The binder covers a surface where strands of the target, bearing aliphatic and aromatic side chains, meet a helix and a loop rich in positive charge. The target is a bacterial DUF4258 domain-containing protein, and the binder is a helical minibinder of 65 residues. Every structure and binding effect described here is computed, not measured.

Target sequence: MKKRCWPMPEITPKIIFSRHARRRMKLYQISEEHIKTLLTEGHQENYSQCRFTYTKDMPGFKYPLKVIVQKEEDTCTIITAYPLKRREMKHEGVI

Starting binder: SKKEKRDELIRLAIEFALEFLEDNPNISEDSLIELVIIILKDYDDDVEEFKPEIIREVRKAIRKQ

The predicted pose of the binder on its target:
């Protein structure tokens, strides 16, 4: 059977944080609650098979946050997370 | 200089790739390279200019494992 990508816009039942993601979250002071908000309210983009990014301006951060995830049938693995310093600010044009 | 920027981006790309590969040994080479490029582009637009060189060196580093 082919592995199915999870097309749902909502948080998957099981969120798994990779070791790499936890290191980046600690580095940038990104909490699990911030990740959950990104997954529920962020702007979603699909960039590869079963891989998505979520982006959102978050209270307490100077730049928008982005999380990169891989969605399987019943899991959502957090690959990494970080602030978007240049690209999102430039696209808004006012600054 | 351009050469210094390119070398730094290559170093960062390899560092991330090998760190991620250690945590995720079953990831395909192409998927790992794609991930590296997506992340680096968010920090530095110059990645596009050096993309072929970055990919070549990351692939070489992965294959030495």
């Amino acid at each position: 059977m082919k592995k199915r990508c999870w097309p749902m816009p909502e948080i998957t039942p099981k969120i798994i944080f990779s070791r790499h993601a936890r290191r980046r979250m600690k580095l940038y002071q990104i909490s699990e609650e911030h990740i959950k908000t990104l997954l529920t309210e962020g702007h979603q983009e699909n960039y590869s098979q079963c891989r998505f990014t979520y982006t959102k301006d978050m209270p307490g951060f100077k730049y928008p946050l982005k999380v990169i995830v891989q969605k399987e049938e019943d899991t959502c693995t957090i690959i990494t997370a970080y602030p978007l310093k240049r690209r999102e600010m430039k696209h808004e044009g006012v600054i | 200089s351009k050469k210094e920027k390119r070398d730094e981006l290559i170093r960062l790309a390899i560092e991330f790739a090998l760190e991620f590969l250690e945590d995720n040994p079953n990831i395909s080479e192409d998927s790992l390279i794609e991930l590296v490029i997506i992340i680096l582009k968010d920090y530095d637009d110059d990645v596009e200019e050096f993309k072929p060189e970055i990919i070549r060196e990351v692939r070489k580093a992965i294959r030495k494992q």

At the start, the binder's first helix presents F16, E19, F20 and D23, mainly to the target's helix. Its second helix lays L35, I38 and I39 across the strands. Each step makes replacements in the parent, meaning the best design so far.

## Step 1: F16I+K41A

Would F16I+K41A help or hurt the interaction? It is predicted to hurt, so the parent stays. The binder's F16 rests against target H20, whereas isoleucine finds no lasting partner, and binder S31 loses its hydrogen bond to target R51. Position 41 has no steady contact either way, making the missing ring the likelier cause.

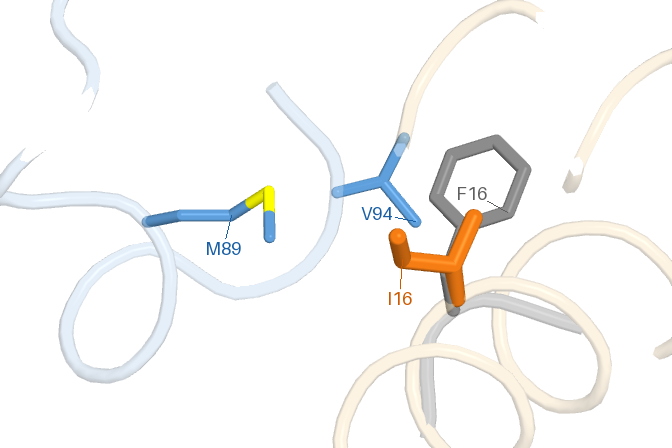
F16I, with the old binder laid onto the new pose, shows the old side chain in gray, the new in orange and target M89 and V94 in blue. In every panel, a dashed line is a polar contact in that particular model; the description keeps to bonds found in a majority of the models.

## Step 2: D23F+E34S

Is the D23F+E34S variant a stronger binder than the parent, or a weaker one? A weaker one, by prediction. Binder D23 forms salt bridges with target R19 and R23, while E34 meets target Y47 and S48. The variant cannot be placed reliably, but removing acids beside a basic surface is a plausible cost.

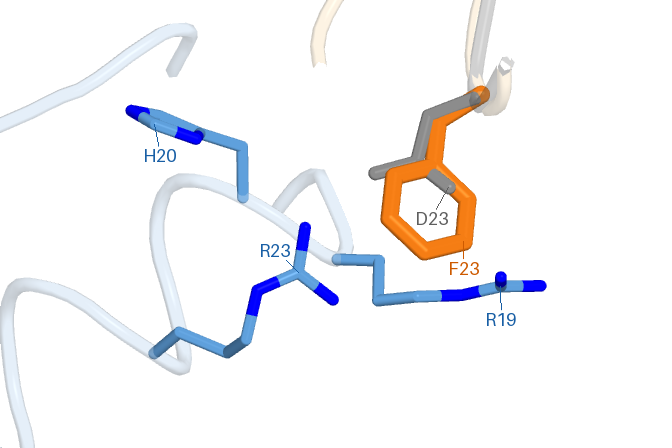
D23F is laid onto the earlier pose beside target R19, H20 and R23.

## Step 3: F20V+E34I

How does F20V+E34I change predicted affinity? It probably lowers it. The binder's F20 spans target H20 and I79, linking helix and strand. Valine may be too short for this, although the variant's position is uncertain and E34I could share the blame.

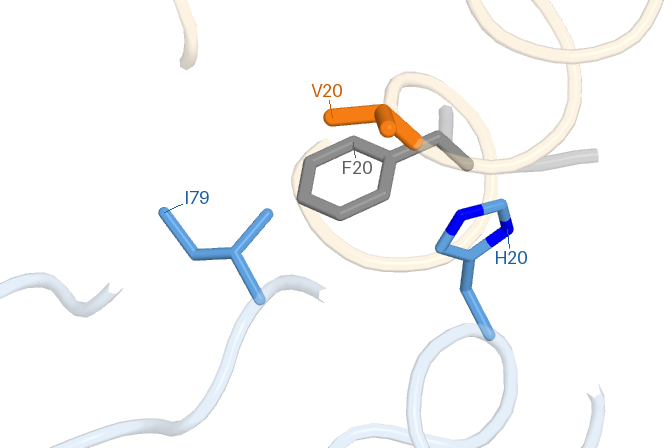
F20V appears with target H20 and I79.

## Step 4: E19Y+D45Y

True or false: E19Y+D45Y would cost some binding? True, a loss is predicted. Binder Y19 lies against target H20 and R23, but the salt bridges from binder positions 19 and 23 to that arginine disappear. In the third helix, position 45 loses its faint touch on target R86 and R87. Rings seem a poor exchange for these charges.

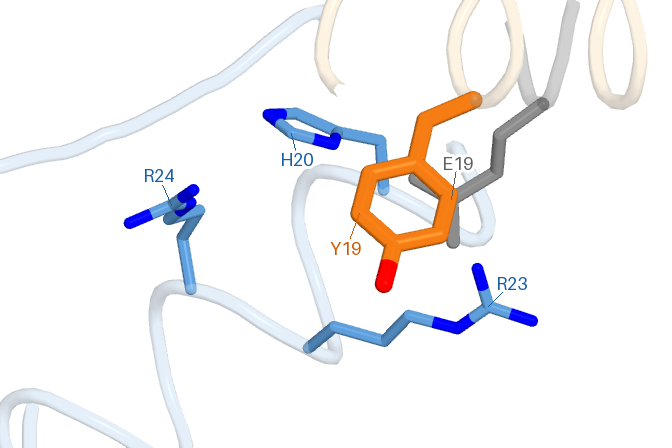
E19Y is shown with target H20, R23 and R24.

## Step 5: L35W+D44E

Does L35W+D44E weaken binding? Yes, the predicted loss is large. Binder L35 nestles against target I68 and I79, while D44, in a binder loop, has no regular partner. No dependable structure emerges, so it is only an inference that tryptophan is too bulky.

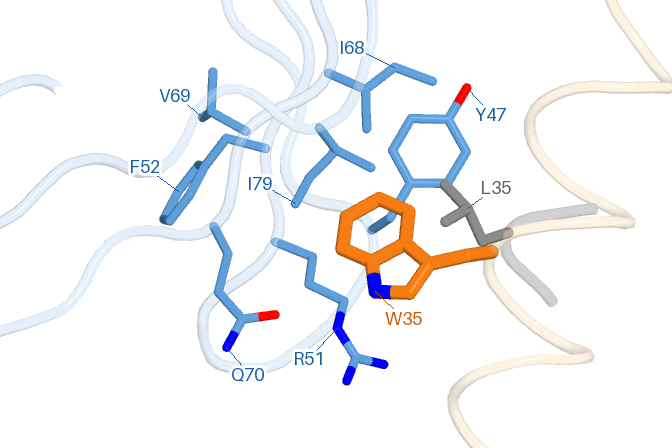
L35W appears among target Y47, R51, I68 and I79.

## Step 6: Y43L

Can you tell whether Y43L weakens or strengthens the grip? Neither, as the computed grip is essentially unchanged, and the parent stays. At the end of the second helix, leucine contacts target Y82 as tyrosine does, suggesting that the ring is dispensable. The binder shifts, trading some polar contacts for others.

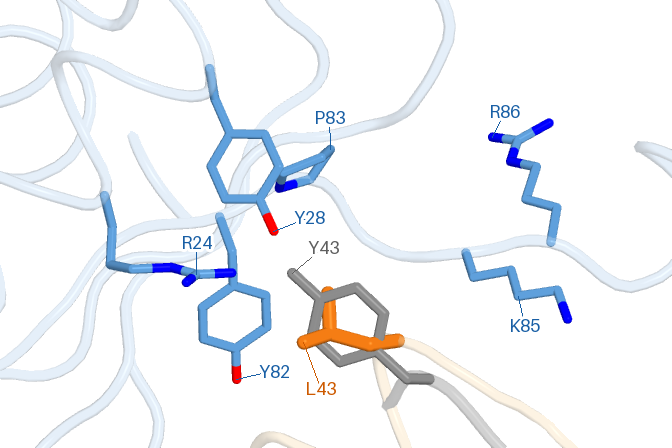
Y43L is shown near target Y28, Y82, P83 and K85.

## Step 7: F20L+K41Y

Would F20L+K41Y help or hurt? It hurts predicted binding and leaves the binder's placement unclear. Since binder K41 has no steady target contact, suspicion falls on position 20. Leucine is hydrophobic, but lacks the flat face that phenylalanine offers target H20 and I79.

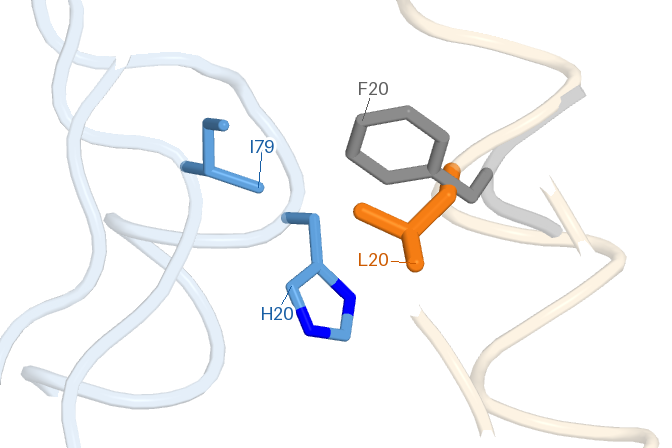
F20L sits beside target H20 and I79.

## Step 8: Y43Q

Does Y43Q make a stronger binder or a weaker one? A stronger one is predicted, and it becomes the parent. Glutamine exchanges contact with target Y82 for a hydrogen bond to the backbone of target P83, and binder D42 settles against target K66. The flexible amide probably supplies a polar link that leucine cannot.

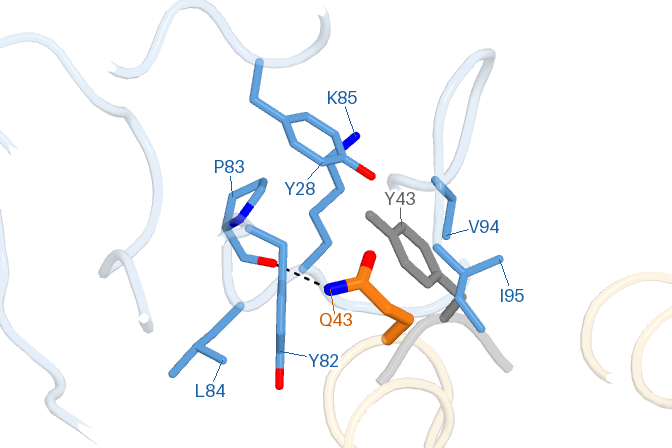
Y43Q appears with target Y28, Y82, P83, L84 and K85.

## Step 9: E34R+V36Y

How does E34R+V36Y change affinity? It probably lowers it, according to the prediction. Binder position 34 loses contact with target Y47, and position 36 has no steady partner before or after. Arginine may also be unwelcome near the like charge of target R51.

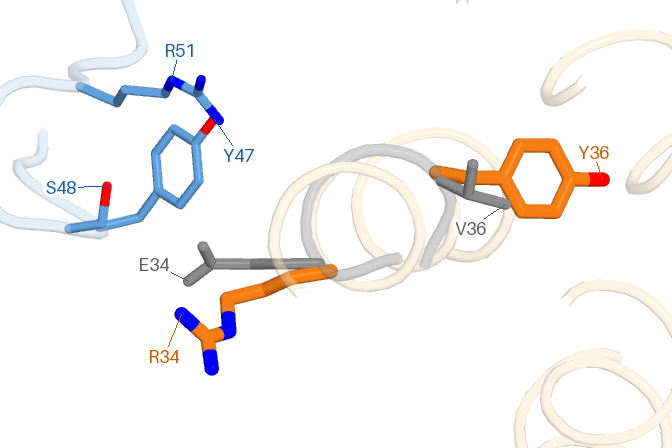
E34R+V36Y is shown with target Y47, S48 and R51.

## Step 10: K5Q+F20E

True or false: K5Q+F20E would cost binding? True, and the computed loss is severe. Removing binder K5 should ease repulsion from target R87, but F20E puts a charge where a ring meets target H20 and the hydrophobic I79. That penalty probably dominates, though there is no trustworthy structure to check.

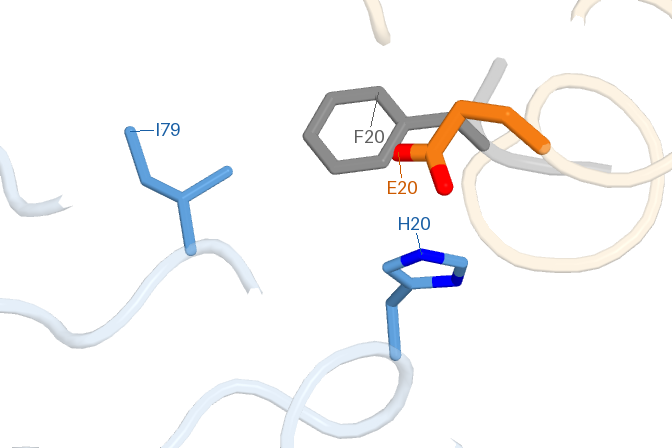
F20E appears beside target H20 and I79.

## Step 11: E8K+L35Q

Does E8K+L35Q weaken binding? Yes, it is expected to. Binder K8 only grazes target V94. Binder Q35 still reaches target I79 but loses I68, and neighboring E34 comes away from target Y47. New polar contacts from the first helix do not compensate, suggesting that the isoleucine patch prefers a nonpolar partner.

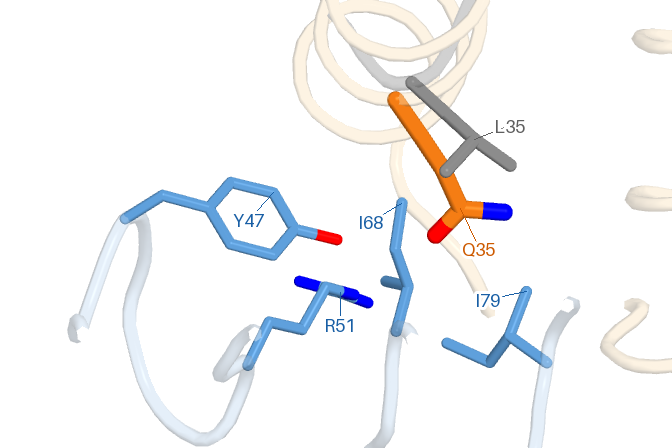
L35Q is shown among target Y47, R51, I68 and I79.

## Step 12: E34Y+V36Q

Would you say E34Y+V36Q weakens or strengthens the grip? It weakens the modelled grip. Binder Y34 merely brushes target Y47, where glutamate makes fuller contact, and binder L35 slips off target I79. Position 36 remains unengaged, so a looser seating of the second helix may be responsible.

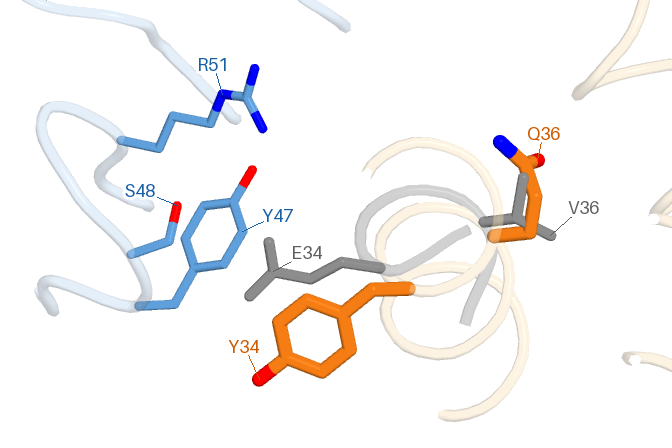
E34Y+V36Q appears with target Y47, S48 and R51.

## Step 13: F16H+F20K

Would F16H+F20K help or hurt? It is predicted to hurt badly. Both binder phenylalanines touching target H20 turn polar, and no convincing arrangement remains. Lysine beside the target's hydrophobic I79 fits the earlier losses at binder position 20, but the histidine's effect cannot be separated.

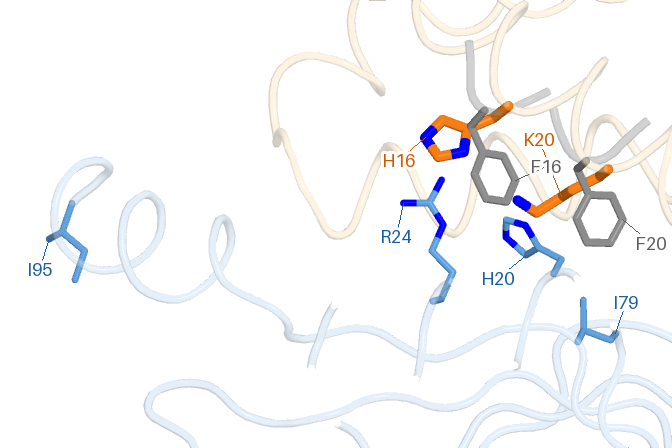
F16H+F20K is shown with target H20, R24 and I79.

## Step 14: I38Y+K41E

Which describes I38Y+K41E, stronger or weaker than the parent? Stronger, by prediction, and both replacements carry forward. Binder I38 contacts only target Y47, while tyrosine also reaches target T53, K66 and I68 and hydrogen bonds to the lysine. Binder E41 has no steady partner, though its charge may suit this basic surface. Meanwhile, the first helix rearranges its salt bridges and hydrogen bonds.

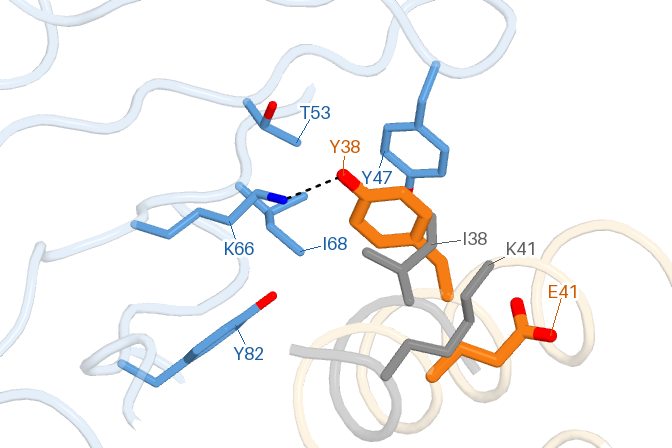
I38Y+K41E appears with target Y47, T53, K66, I68 and Y82.

## Step 15: E15K+D42Q

What does E15K+D42Q do to computed affinity? It probably lowers it. Binder D42 forms salt bridges with target K66 and R87 and a hydrogen bond to target Y82. Neutral glutamine hydrogen bonds to the lysine but gives up those links. Position 15 stays out of steady contact, so the lost charge at 42 is the likelier explanation.

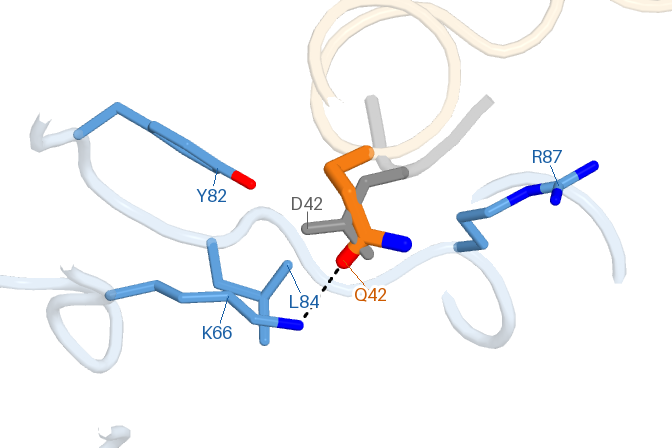
D42Q is shown with target K66, Y82, L84 and R87.

## Step 16: S31N+D42E

True or false: S31N+D42E would cost binding? True, predicted binding falls sharply. Binder N31 loses serine's hydrogen bonds to target R51. Binder E42 keeps its links to target K66 and Y82 but not R87, and binder Y38 no longer rests on that lysine. Both longer side chains may unsettle a close fit.

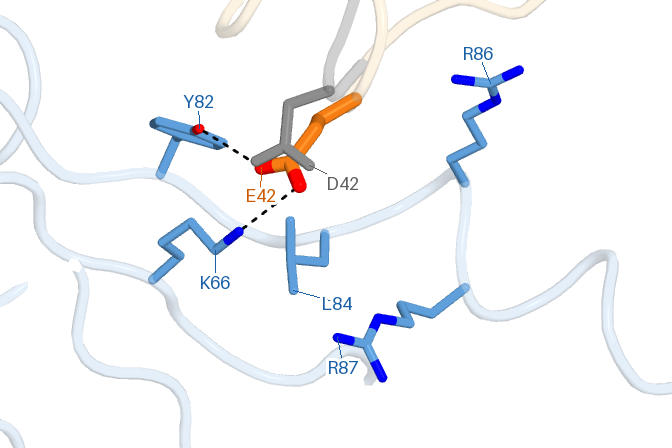
D42E appears among target K66, Y82, L84, R86 and R87.

## Step 17: N24F+Y38M

Does N24F+Y38M weaken binding? No, it greatly strengthens predicted binding, giving a new parent. In the loop after the first helix, binder N24 has no lasting contact, whereas phenylalanine covers target S18, T77 and I79. Binder M38 keeps only target Y47, while binder L35 regains target I68. The newly covered patch probably matters most, though neither replacement is tested alone.

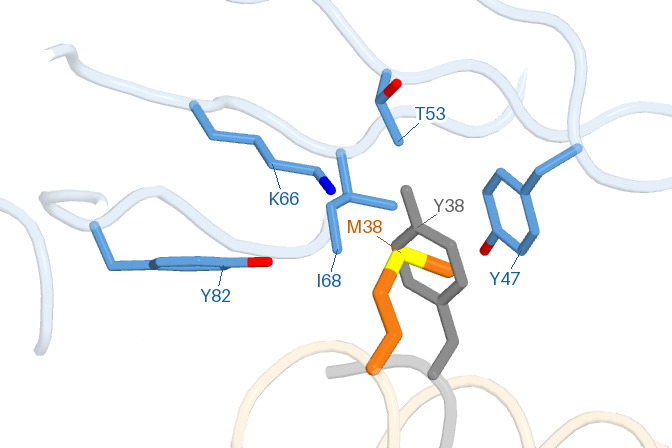
Y38M is shown with target Y47, T53, K66, I68 and Y82.

## Step 18: F16H+E34F

Can you judge whether F16H+E34F weakens or strengthens the grip? It strengthens the predicted grip, and the variant becomes the parent. Binder H16 hydrogen bonds to target H20 and R24, which phenylalanine simply leans on, and binder F34 maintains contact with target Y47. Either may contribute. The result also suggests that F20K drives the loss in step 13.

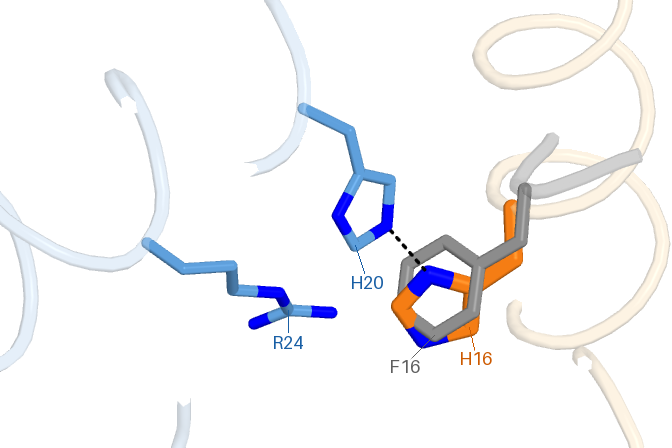
F16H appears beside target H20 and R24.

## Step 19: L35F+D42E

Would L35F+D42E help or hurt? It hurts predicted binding greatly, so the parent stays. Binder F35 retains target I68 and I79 and adds R51, while binder E42 preserves aspartate's partners. The contacts do not explain the loss, although D42E also features in the large drop at step 16.

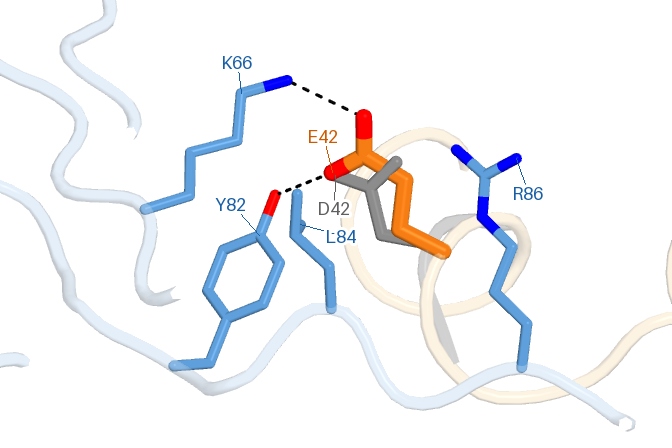
D42E is shown with target K66, Y82, L84 and R86.

## What this target wants

The best design comes from step 18 and is predicted to bind far better than the start, with a confidently modelled interface. It differs from the starting binder by F16H+N24F+E34F+I38M+K41E+Y43Q.

Final binder: SKKEKRDELIRLAIEHALEFLEDFPNISEDSLIFLVIMILEDQDDDVEEFKPEIIREVRKAIRKQ

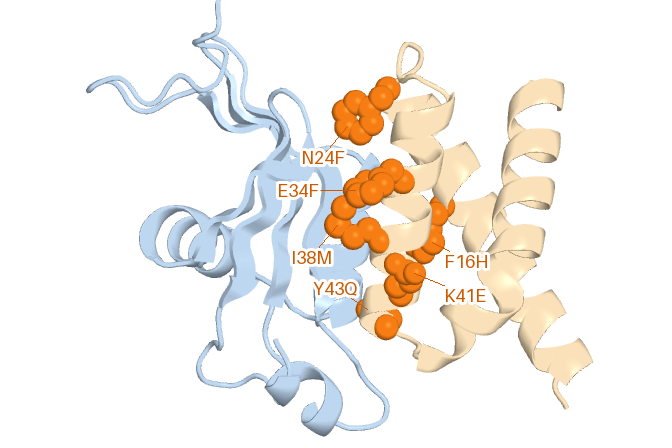
The final complex shows the target in pale blue and the binder in pale orange, with side chains that differ from the start as orange spheres.

The predictions favor a hydrophobic center, with binder F20, F24 and L35 gathered around target I79. Beside it, binder F34 and M38 cover target Y47, and binder I39 meets target T80 and Y82.

Around that center, they favor polar side chains of the right reach. Binder H16, E19, E22 and D23 engage the target's basic helix, and binder S31 hydrogen bonds to target R51. The short acid at binder position 42 links target K66 and Y82, while binder Q43, the only gain isolated by a single replacement, reaches the backbone of target P83.

They disfavor smaller or charged side chains at binder position 20, aromatic or polar ones at 35, a longer or neutral one at 42, and removal of the acids at 19 and 23. These cautions all come from paired replacements, so the best supported are those that recur, which favor keeping F20, L35 and D42.